Mutations in a minibinder against a Megalocytivirus KaiB domain-containing protein

Target sequence: MCDRMYAILYCSAESQHCDRLLQRLSDDAAALVGITVVNVDSADTRLWLQKTRPTVTAVPTLEICYFDGAIDIHVGLDPVCSFLGI

Starting binder sequence: GKYLVPARIKGEFPINILAYVELKEDGSWTADILFEPPKGKKSVYFEADPSNEKVKVEVKDKDDYYLITVKVKVEVDGEWYDLKASRRVKKQ

Co-folded model of the target and the binder:
Amino acid sequence: MCDRMYAILYCSAESQHCDRLLQRLSDDAAALVGITVVNVDSADTRLWLQKTRPTVTAVPTLEICYFDGAIDIHVGLDPVCSFLGI
Amino acid sequence: GKYLVPARIKGEFPINILAYVELKEDGSWTADILFEPPKGKKSVYFEADPSNEKVKVEVKDKDDYYLITVKVKVEVDGEWYDLKASRRVKKQ
Repeated sequence: MCDRMYAILYCSAESQHCDRLLQRLSDDAAALVGITVVNVDSADTRLWLQKTRPTVTAVPTLEICYFDGAIDIHVGLDPVCSFLGI
Repeated sequence: GKYLVPARIKGEFPINILAYVELKEDGSWTADILFEPPKGKKSVYFEADPSNEKVKVEVKDKDDYYLITVKVKVEVDGEWYDLKASRRVKKQ
């Protein structure tokens, strides 16, 4: 049925909310499965984001990409944790 | 249409490939490619099209979806990586 959901987590090493989120994910390995972590501190990563995902302007942000092309976006520590059940 | 093809290559130093691919009606493609190499190395962003010999985009046209495969050869700090990412996407 469904290998149709990809999750991309945009993070920064300079964000305490990202540090808390990544710690919670490390404590719950099941929640980390299927999440691609993108660190936005590098210049190349920021250029890629500006070109392809200009609406991502805050961290942490979790982007869920579905098979049909739909995209759900969760911005901030609390919304991301609520979606992930952590 | 435009499609994101993410992949994570697991290992001691996991490598992420994110390719944002535009498929054009004339059968050509363009791609914005982000590679996050092993820890301690810089991420690499570049644009590509079919003229780039280090990037190949293959599209298989299935009944309900495309299977998009991106193959990339990239050098970071003197080490070559031969990377592959695939994703099924609903036709739009």

All structures and effects reported here are computed predictions rather than measurements.

1. Mutations Y20W and E36Q are predicted to outperform the starting design by far, and both are kept. In binder strand 2, Y20 touches only target T52, whereas the larger tryptophan also covers W48, R53 and I71. In strand 3, glutamine replaces a contact with target V38 by a hydrogen bond to the V37 backbone. Either change could underlie the gain.

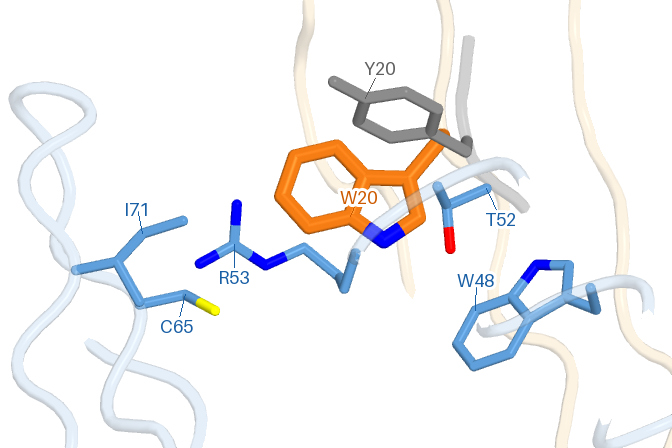
Y20W beside target W48, T52, R53 and I71, with the old side chain gray, the new one orange and target residues blue. The close-ups each come from a single predicted structure, whose polar contacts are dashed; some don't hold up in repeat predictions, and the text doesn't count them.

2. The predicted outcome of V44R and Y45I is a large loss against the best design so far. In strand 4, binder Y45 lies against target D44, L47 and W48 and forms a backbone hydrogen bond with D44. Isoleucine gives up that bond and L47, perhaps for lack of reach. The neighboring arginine finds no steady partner.

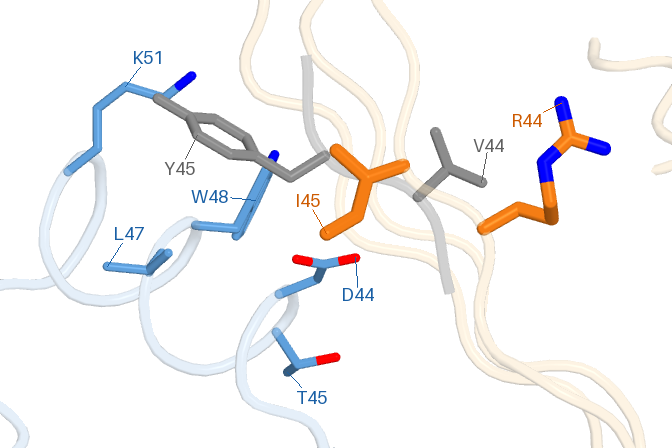
V44R and Y45I beside target D44, L47 and W48.

3. When L4M and P14M are modeled, the complex is stabilized, and both are carried forward. In strand 1, methionine reaches target W48 and R53, where leucine touched C65. Binder M14 gives its loop a contact with target V37, while adjacent F13 gains a contact with target L32 and a backbone hydrogen bond to V37. Both methionines plausibly add nonpolar packing, but their effects cannot be separated.

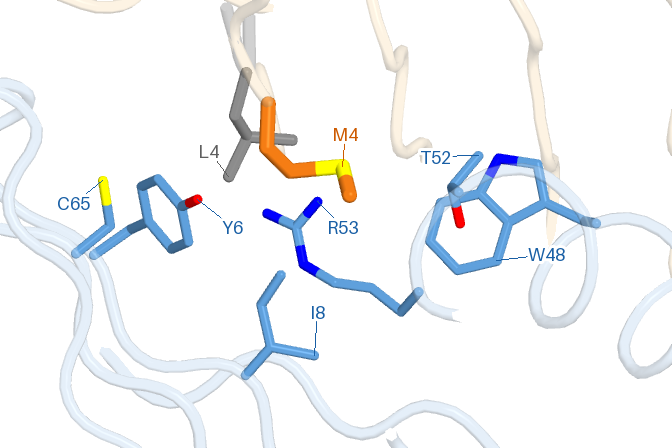
L4M beside target W48, R53 and C65.

4. With F13G, M14K, L23I and R87M in place, predicted binding is much weaker than for the best design so far. Binder loop positions 13 and 14 release target L32 and V37, as might be expected when hydrophobic side chains give way to glycine and a charge. In strand 7, M87 touches target M5 and Y6 but lacks arginine's hydrogen bond to the Y66 backbone. Binder position 23 makes no steady contact either way.

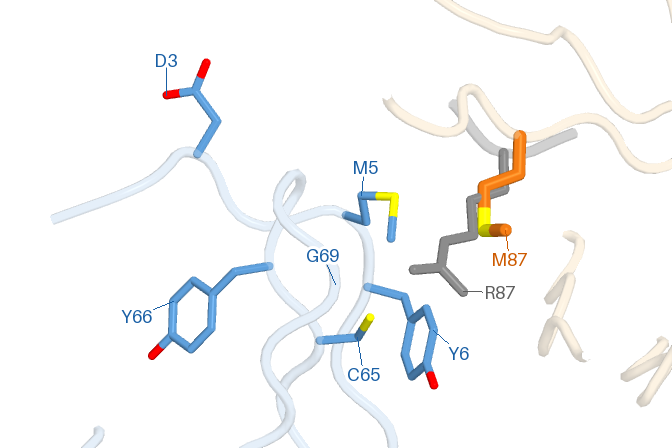
R87M beside target M5, Y6 and Y66.

5. Mutations Y45L and E47V severely undermine the modeled interaction. Like isoleucine, leucine at binder position 45 retains target D44 and W48 but loses L47 and the backbone hydrogen bond. Further along strand 4, valine removes the salt bridge to target K51. The aromatic ring, the charge or both may matter on this target helix.

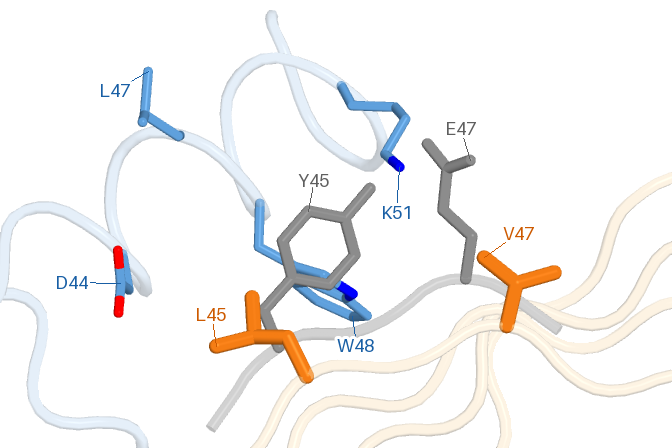
Y45L and E47V beside target D44, L47, W48 and K51.

6. The F13K and Q36L design is predicted to fall far short of the best design so far. Lysine abandons the hydrophobic target residues L32 and V37. Binder Q36 hydrogen-bonds to the backbone of target V37 and N39, which a leucine side chain cannot do. The binder shifts on the target, possibly because both anchors are removed together.

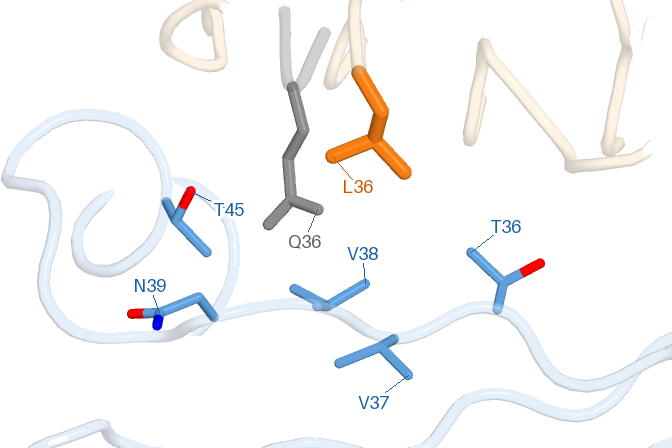
Q36L beside target V37, V38 and N39.

7. For I33V and K90E, the computed result is a large loss of engagement. Binder position 33, in strand 3, only grazes target W48 before and after. In strand 7, E90 stays against target F67 and D68 but loses the backbone hydrogen bond that K90 makes with F67. Placing an acid beside D68 may also be repulsive.

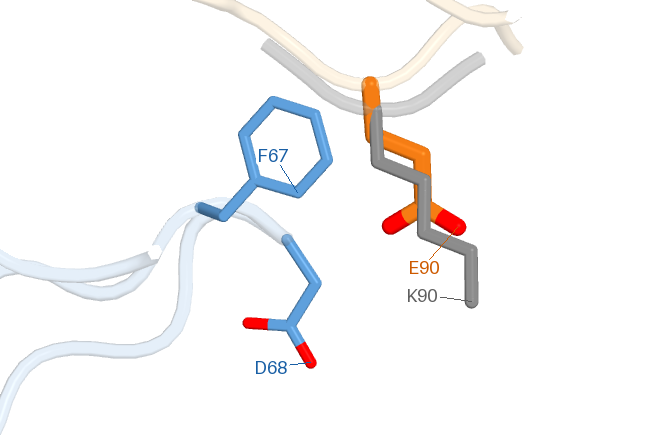
K90E beside target F67 and D68.

8. Modeling Q36K and K90R strongly destabilizes the complex. Binder K36 still bonds to the target V37 backbone and touches T36, but loses N39 and V38, suggesting that it only partly substitutes for the amide. Binder R90 leaves target F67 and scarcely meets D68, so positive charge alone seems insufficient there.

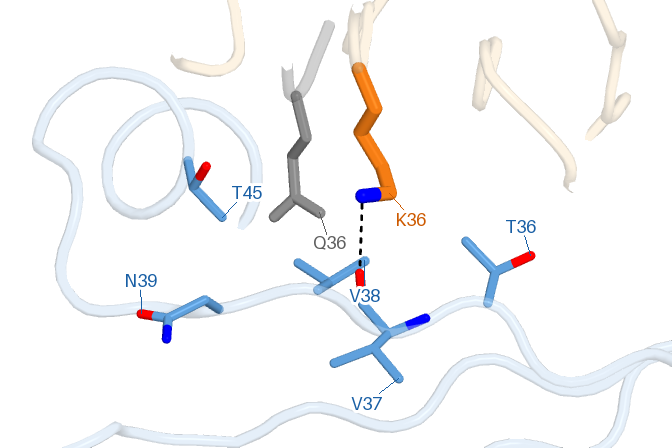
Q36K beside target T36, V37, V38 and N39.

9. With M4K and L34Y, binding is expected to be far weaker than for the best design so far. Binder M4 and L34 (strand 3) both rest on target W48, and the mutations bring a charge and a bulkier ring to that surface. The binder cannot be placed reliably, so the contacts offer no explanation.

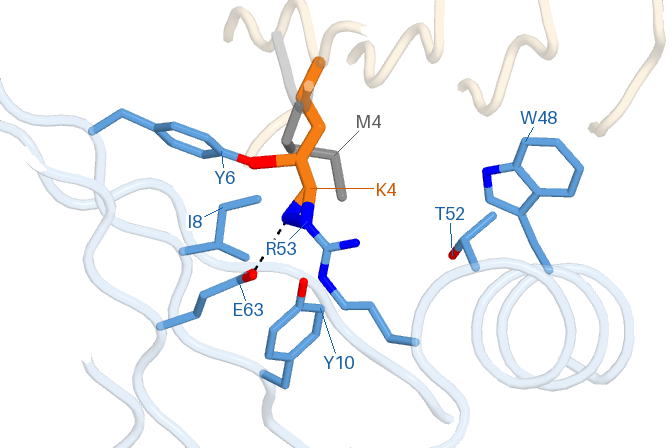
M4K beside target W48, T52 and R53.

10. Mutations P6R, V44R, D64S and R87Y greatly weaken the predicted interaction. In strand 1, binder R6 keeps target Y6 and adds a hydrogen bond to T36. However, binder Y87 trades target Y6 and the Y66 backbone bond for M5, and binder M4, R8 and F13 all lose contacts. Binder positions 44 and 64 are marginal to the interface. The new bond apparently cannot offset these scattered losses.

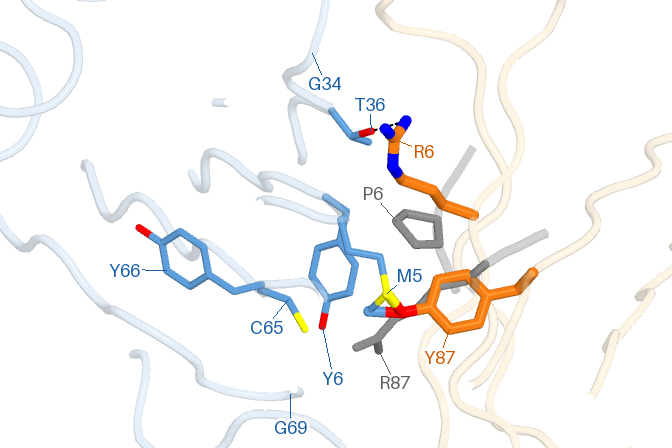
P6R and R87Y beside target M5, Y6, T36 and Y66.

11. The P6F and R8G design ranks far below the best design so far in the predictions. Phenylalanine extends the contact from target Y6 to I8 and T36. Glycine, also in strand 1, removes arginine's hydrogen bonds to the backbone of target L32 and I35. Binder F13 loses L32 too, suggesting that R8 helps seat the nearby loop.

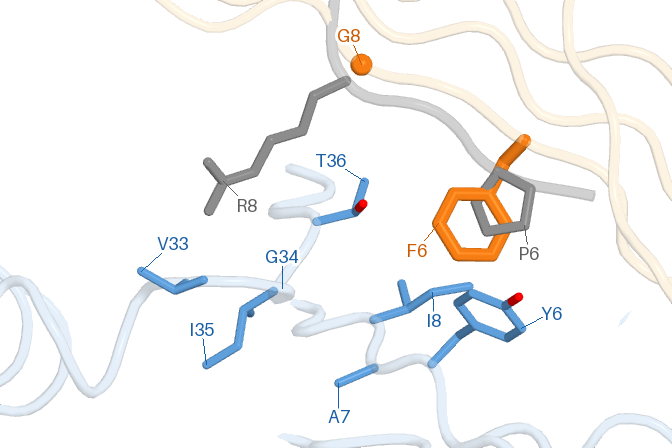
P6F and R8G beside target Y6, I8, I35 and T36.

12. The predicted outcome of P6Y and L18M is a loss. The new tyrosine adds target I8, T36 and a hydrogen bond to the A7 backbone. In strand 2, binder L18 touches target I8, T36, V38 and W48, and methionine loses T36. As with the other large residues at position 6, binder M4 leaves target R53, which may indicate a displaced strand 1.

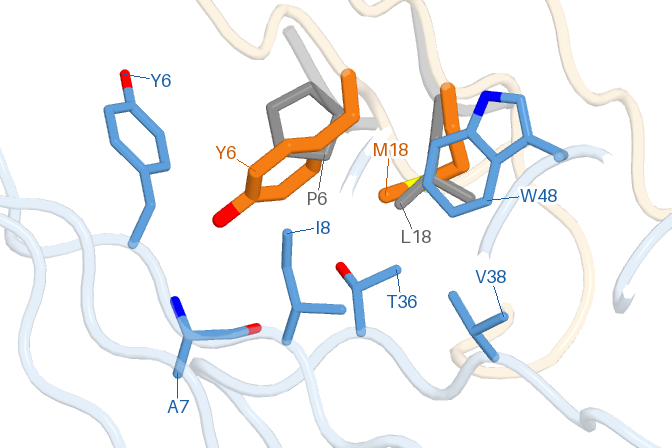
P6Y and L18M beside target Y6, A7, I8, T36 and W48.

13. When L18I and Y65K are modeled, the complex is destabilized. Binder I18 no longer reaches target V38, so leucine's shape may fit this patch better than either replacement. In strand 6, binder K65 still touches target F67 but offers no aromatic ring, and binder R88 loses its own contact with F67.

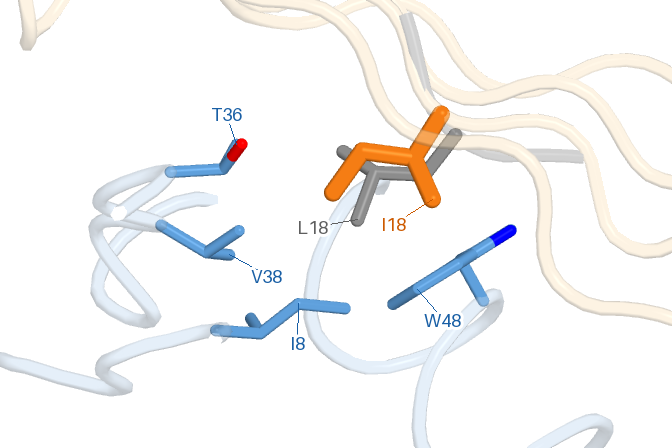
L18I beside target I8, T36, V38 and W48.

14. With N16S and S86T in place, predicted binding is weaker than for the best design so far. In strand 2, binder N16 lies against target T36 and hydrogen-bonds to the V37 backbone, while the shorter serine only brushes them. Binder position 86 has no steady contact in either form, making serine the likelier cause.

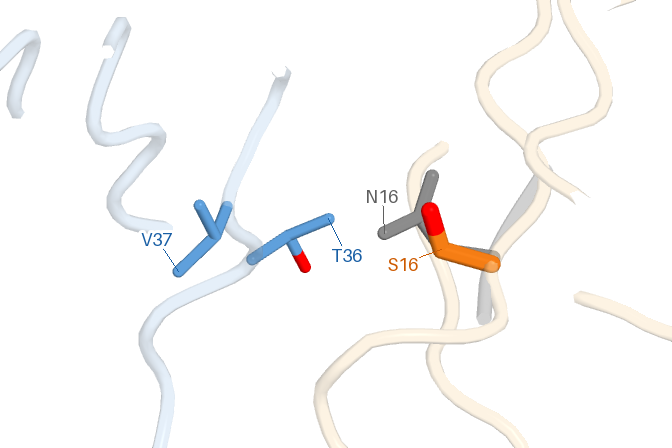
N16S beside target T36 and V37.

15. Mutations M4I and F13D sharply undermine the modeled interaction. Branched isoleucine keeps target R53 and gains I8 but gives up W48. Aspartate, like glycine and lysine, releases target L32 and V37, consistent with a need for a hydrophobic side chain at binder position 13.

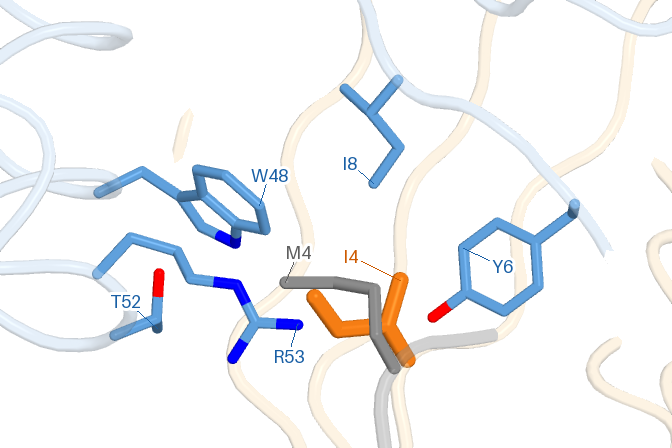
M4I beside target I8, W48 and R53.

16. The L34F and K90W design is predicted to underperform the best design so far by a wide margin. Aromatic rings replace the leucine against target T45 and W48 and the lysine against F67 and D68. As with L34Y, no reliable binding mode emerges. Crowding at binder position 34 is plausible, but there are no contacts to confirm it.

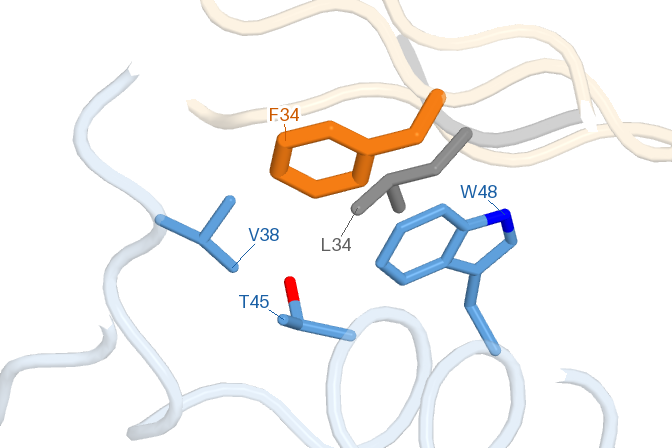
L34F beside target V38, T45 and W48.

17. For P6Y, Q36L, S43N and Q92L, the computed result is a large loss. Binder loop residues S43 and Q92 only skim the target beforehand, whereas Q36L again removes an amide that bonds to the target backbone, and P6Y adds bulk beside target Y6. The binder's placement is too uncertain to assign a cause.

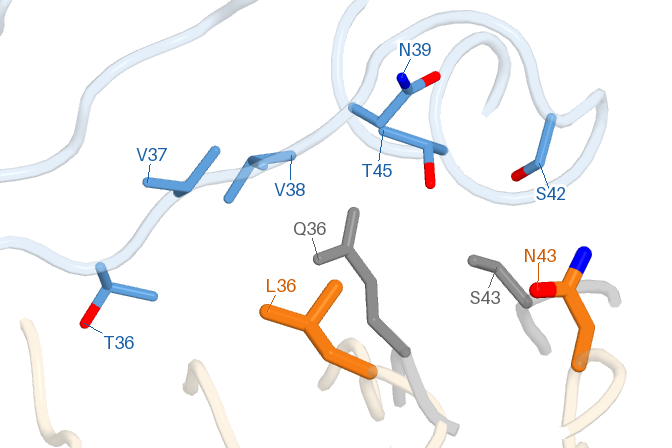
Q36L and S43N beside target V37, N39, S42 and T45.

18. Modeling I15S, T30K, K54N and K84E stabilizes the complex, and all four are kept. None makes a steady target contact before or after, whether in loops (15, 54) or strands (30, 84). Elsewhere, binder R8 settles against target I35 and T36 and binder R88 gains M5, although R8 and F13 lose their hydrogen bonds to I35 and V37, respectively. The contacts do not clearly explain the gain, which may be indirect.

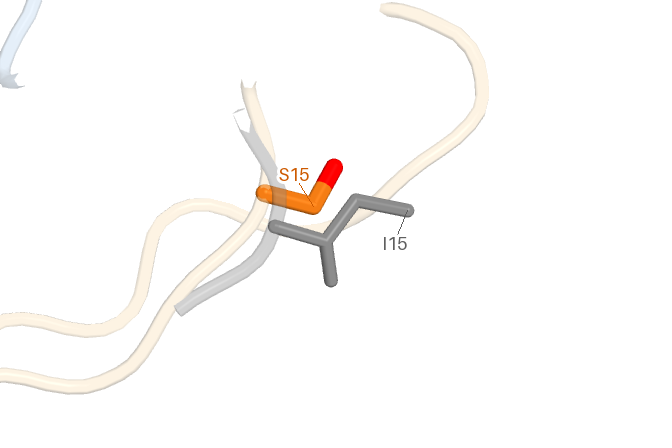
I15S, with no target residue close enough to be drawn.

19. With F13L and R88V, binding is expected to be weaker than for the best design so far. Leucine keeps target L32 and touches V37 but loses L22, which F13 now reaches. In strand 7, valine retains target M5 but gives up F67 and the salt bridge to D3, and binder Y65 also leaves F67. The lost ring or the lost charge could be responsible.

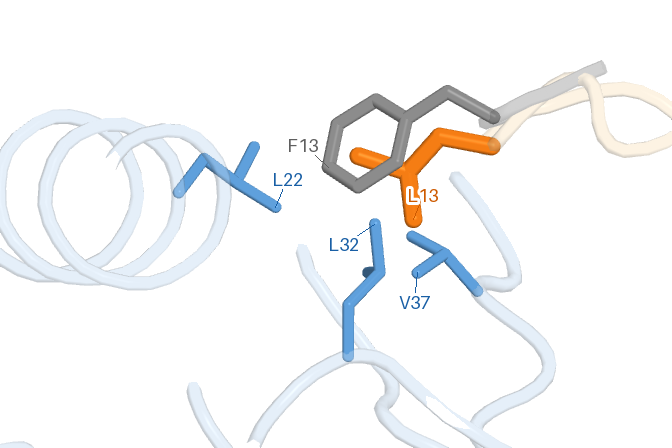
F13L beside target L22, L32 and V37.

Design 18 is the best overall and is predicted to be far better than the starting binder, with a confidently modeled interface. It carries L4M, P14M, I15S, Y20W, T30K, E36Q, K54N and K84E.

Final binder sequence: GKYMVPARIKGEFMSNILAWVELKEDGSWKADILFQPPKGKKSVYFEADPSNENVKVEVKDKDDYYLITVKVKVEVDGEWYDLEASRRVKKQ

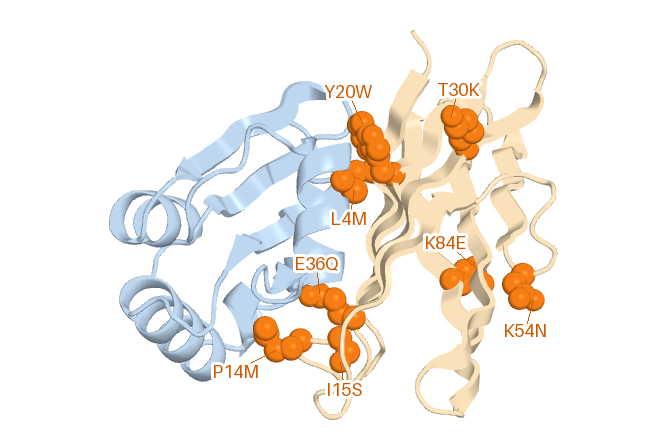
The final complex, with the target pale blue, the binder pale orange and side chains that differ from the start as orange spheres.

The predictions favor a binder that surrounds target W48 and its neighbors with well-fitted hydrophobic side chains: methionine at binder position 4, leucine at 18 and 34, tyrosine at 45, and tryptophan at 20 toward target T52 and R53. Binder F13 and M14 extend this packing to target L22, L32 and V37, and binder Y65 to target F67.

Among polar residues, they favor hydrogen-bond donors for the target backbone: binder R8 for L32, N16 for V37, and Q36 for V37 and N39. Charges are complementary, with binder D32 and E47 facing target K51, binder R88 facing target D3, and binder K90 beside target D68.

The models disfavor designs with glycine or a charge at binder position 13, aliphatic residues at 45, rings at 34, bulky residues at 6, or replacements for Q36 and K90. Because every design changes several residues at once, these preferences are inferred from combinations, and none is established for a single mutation.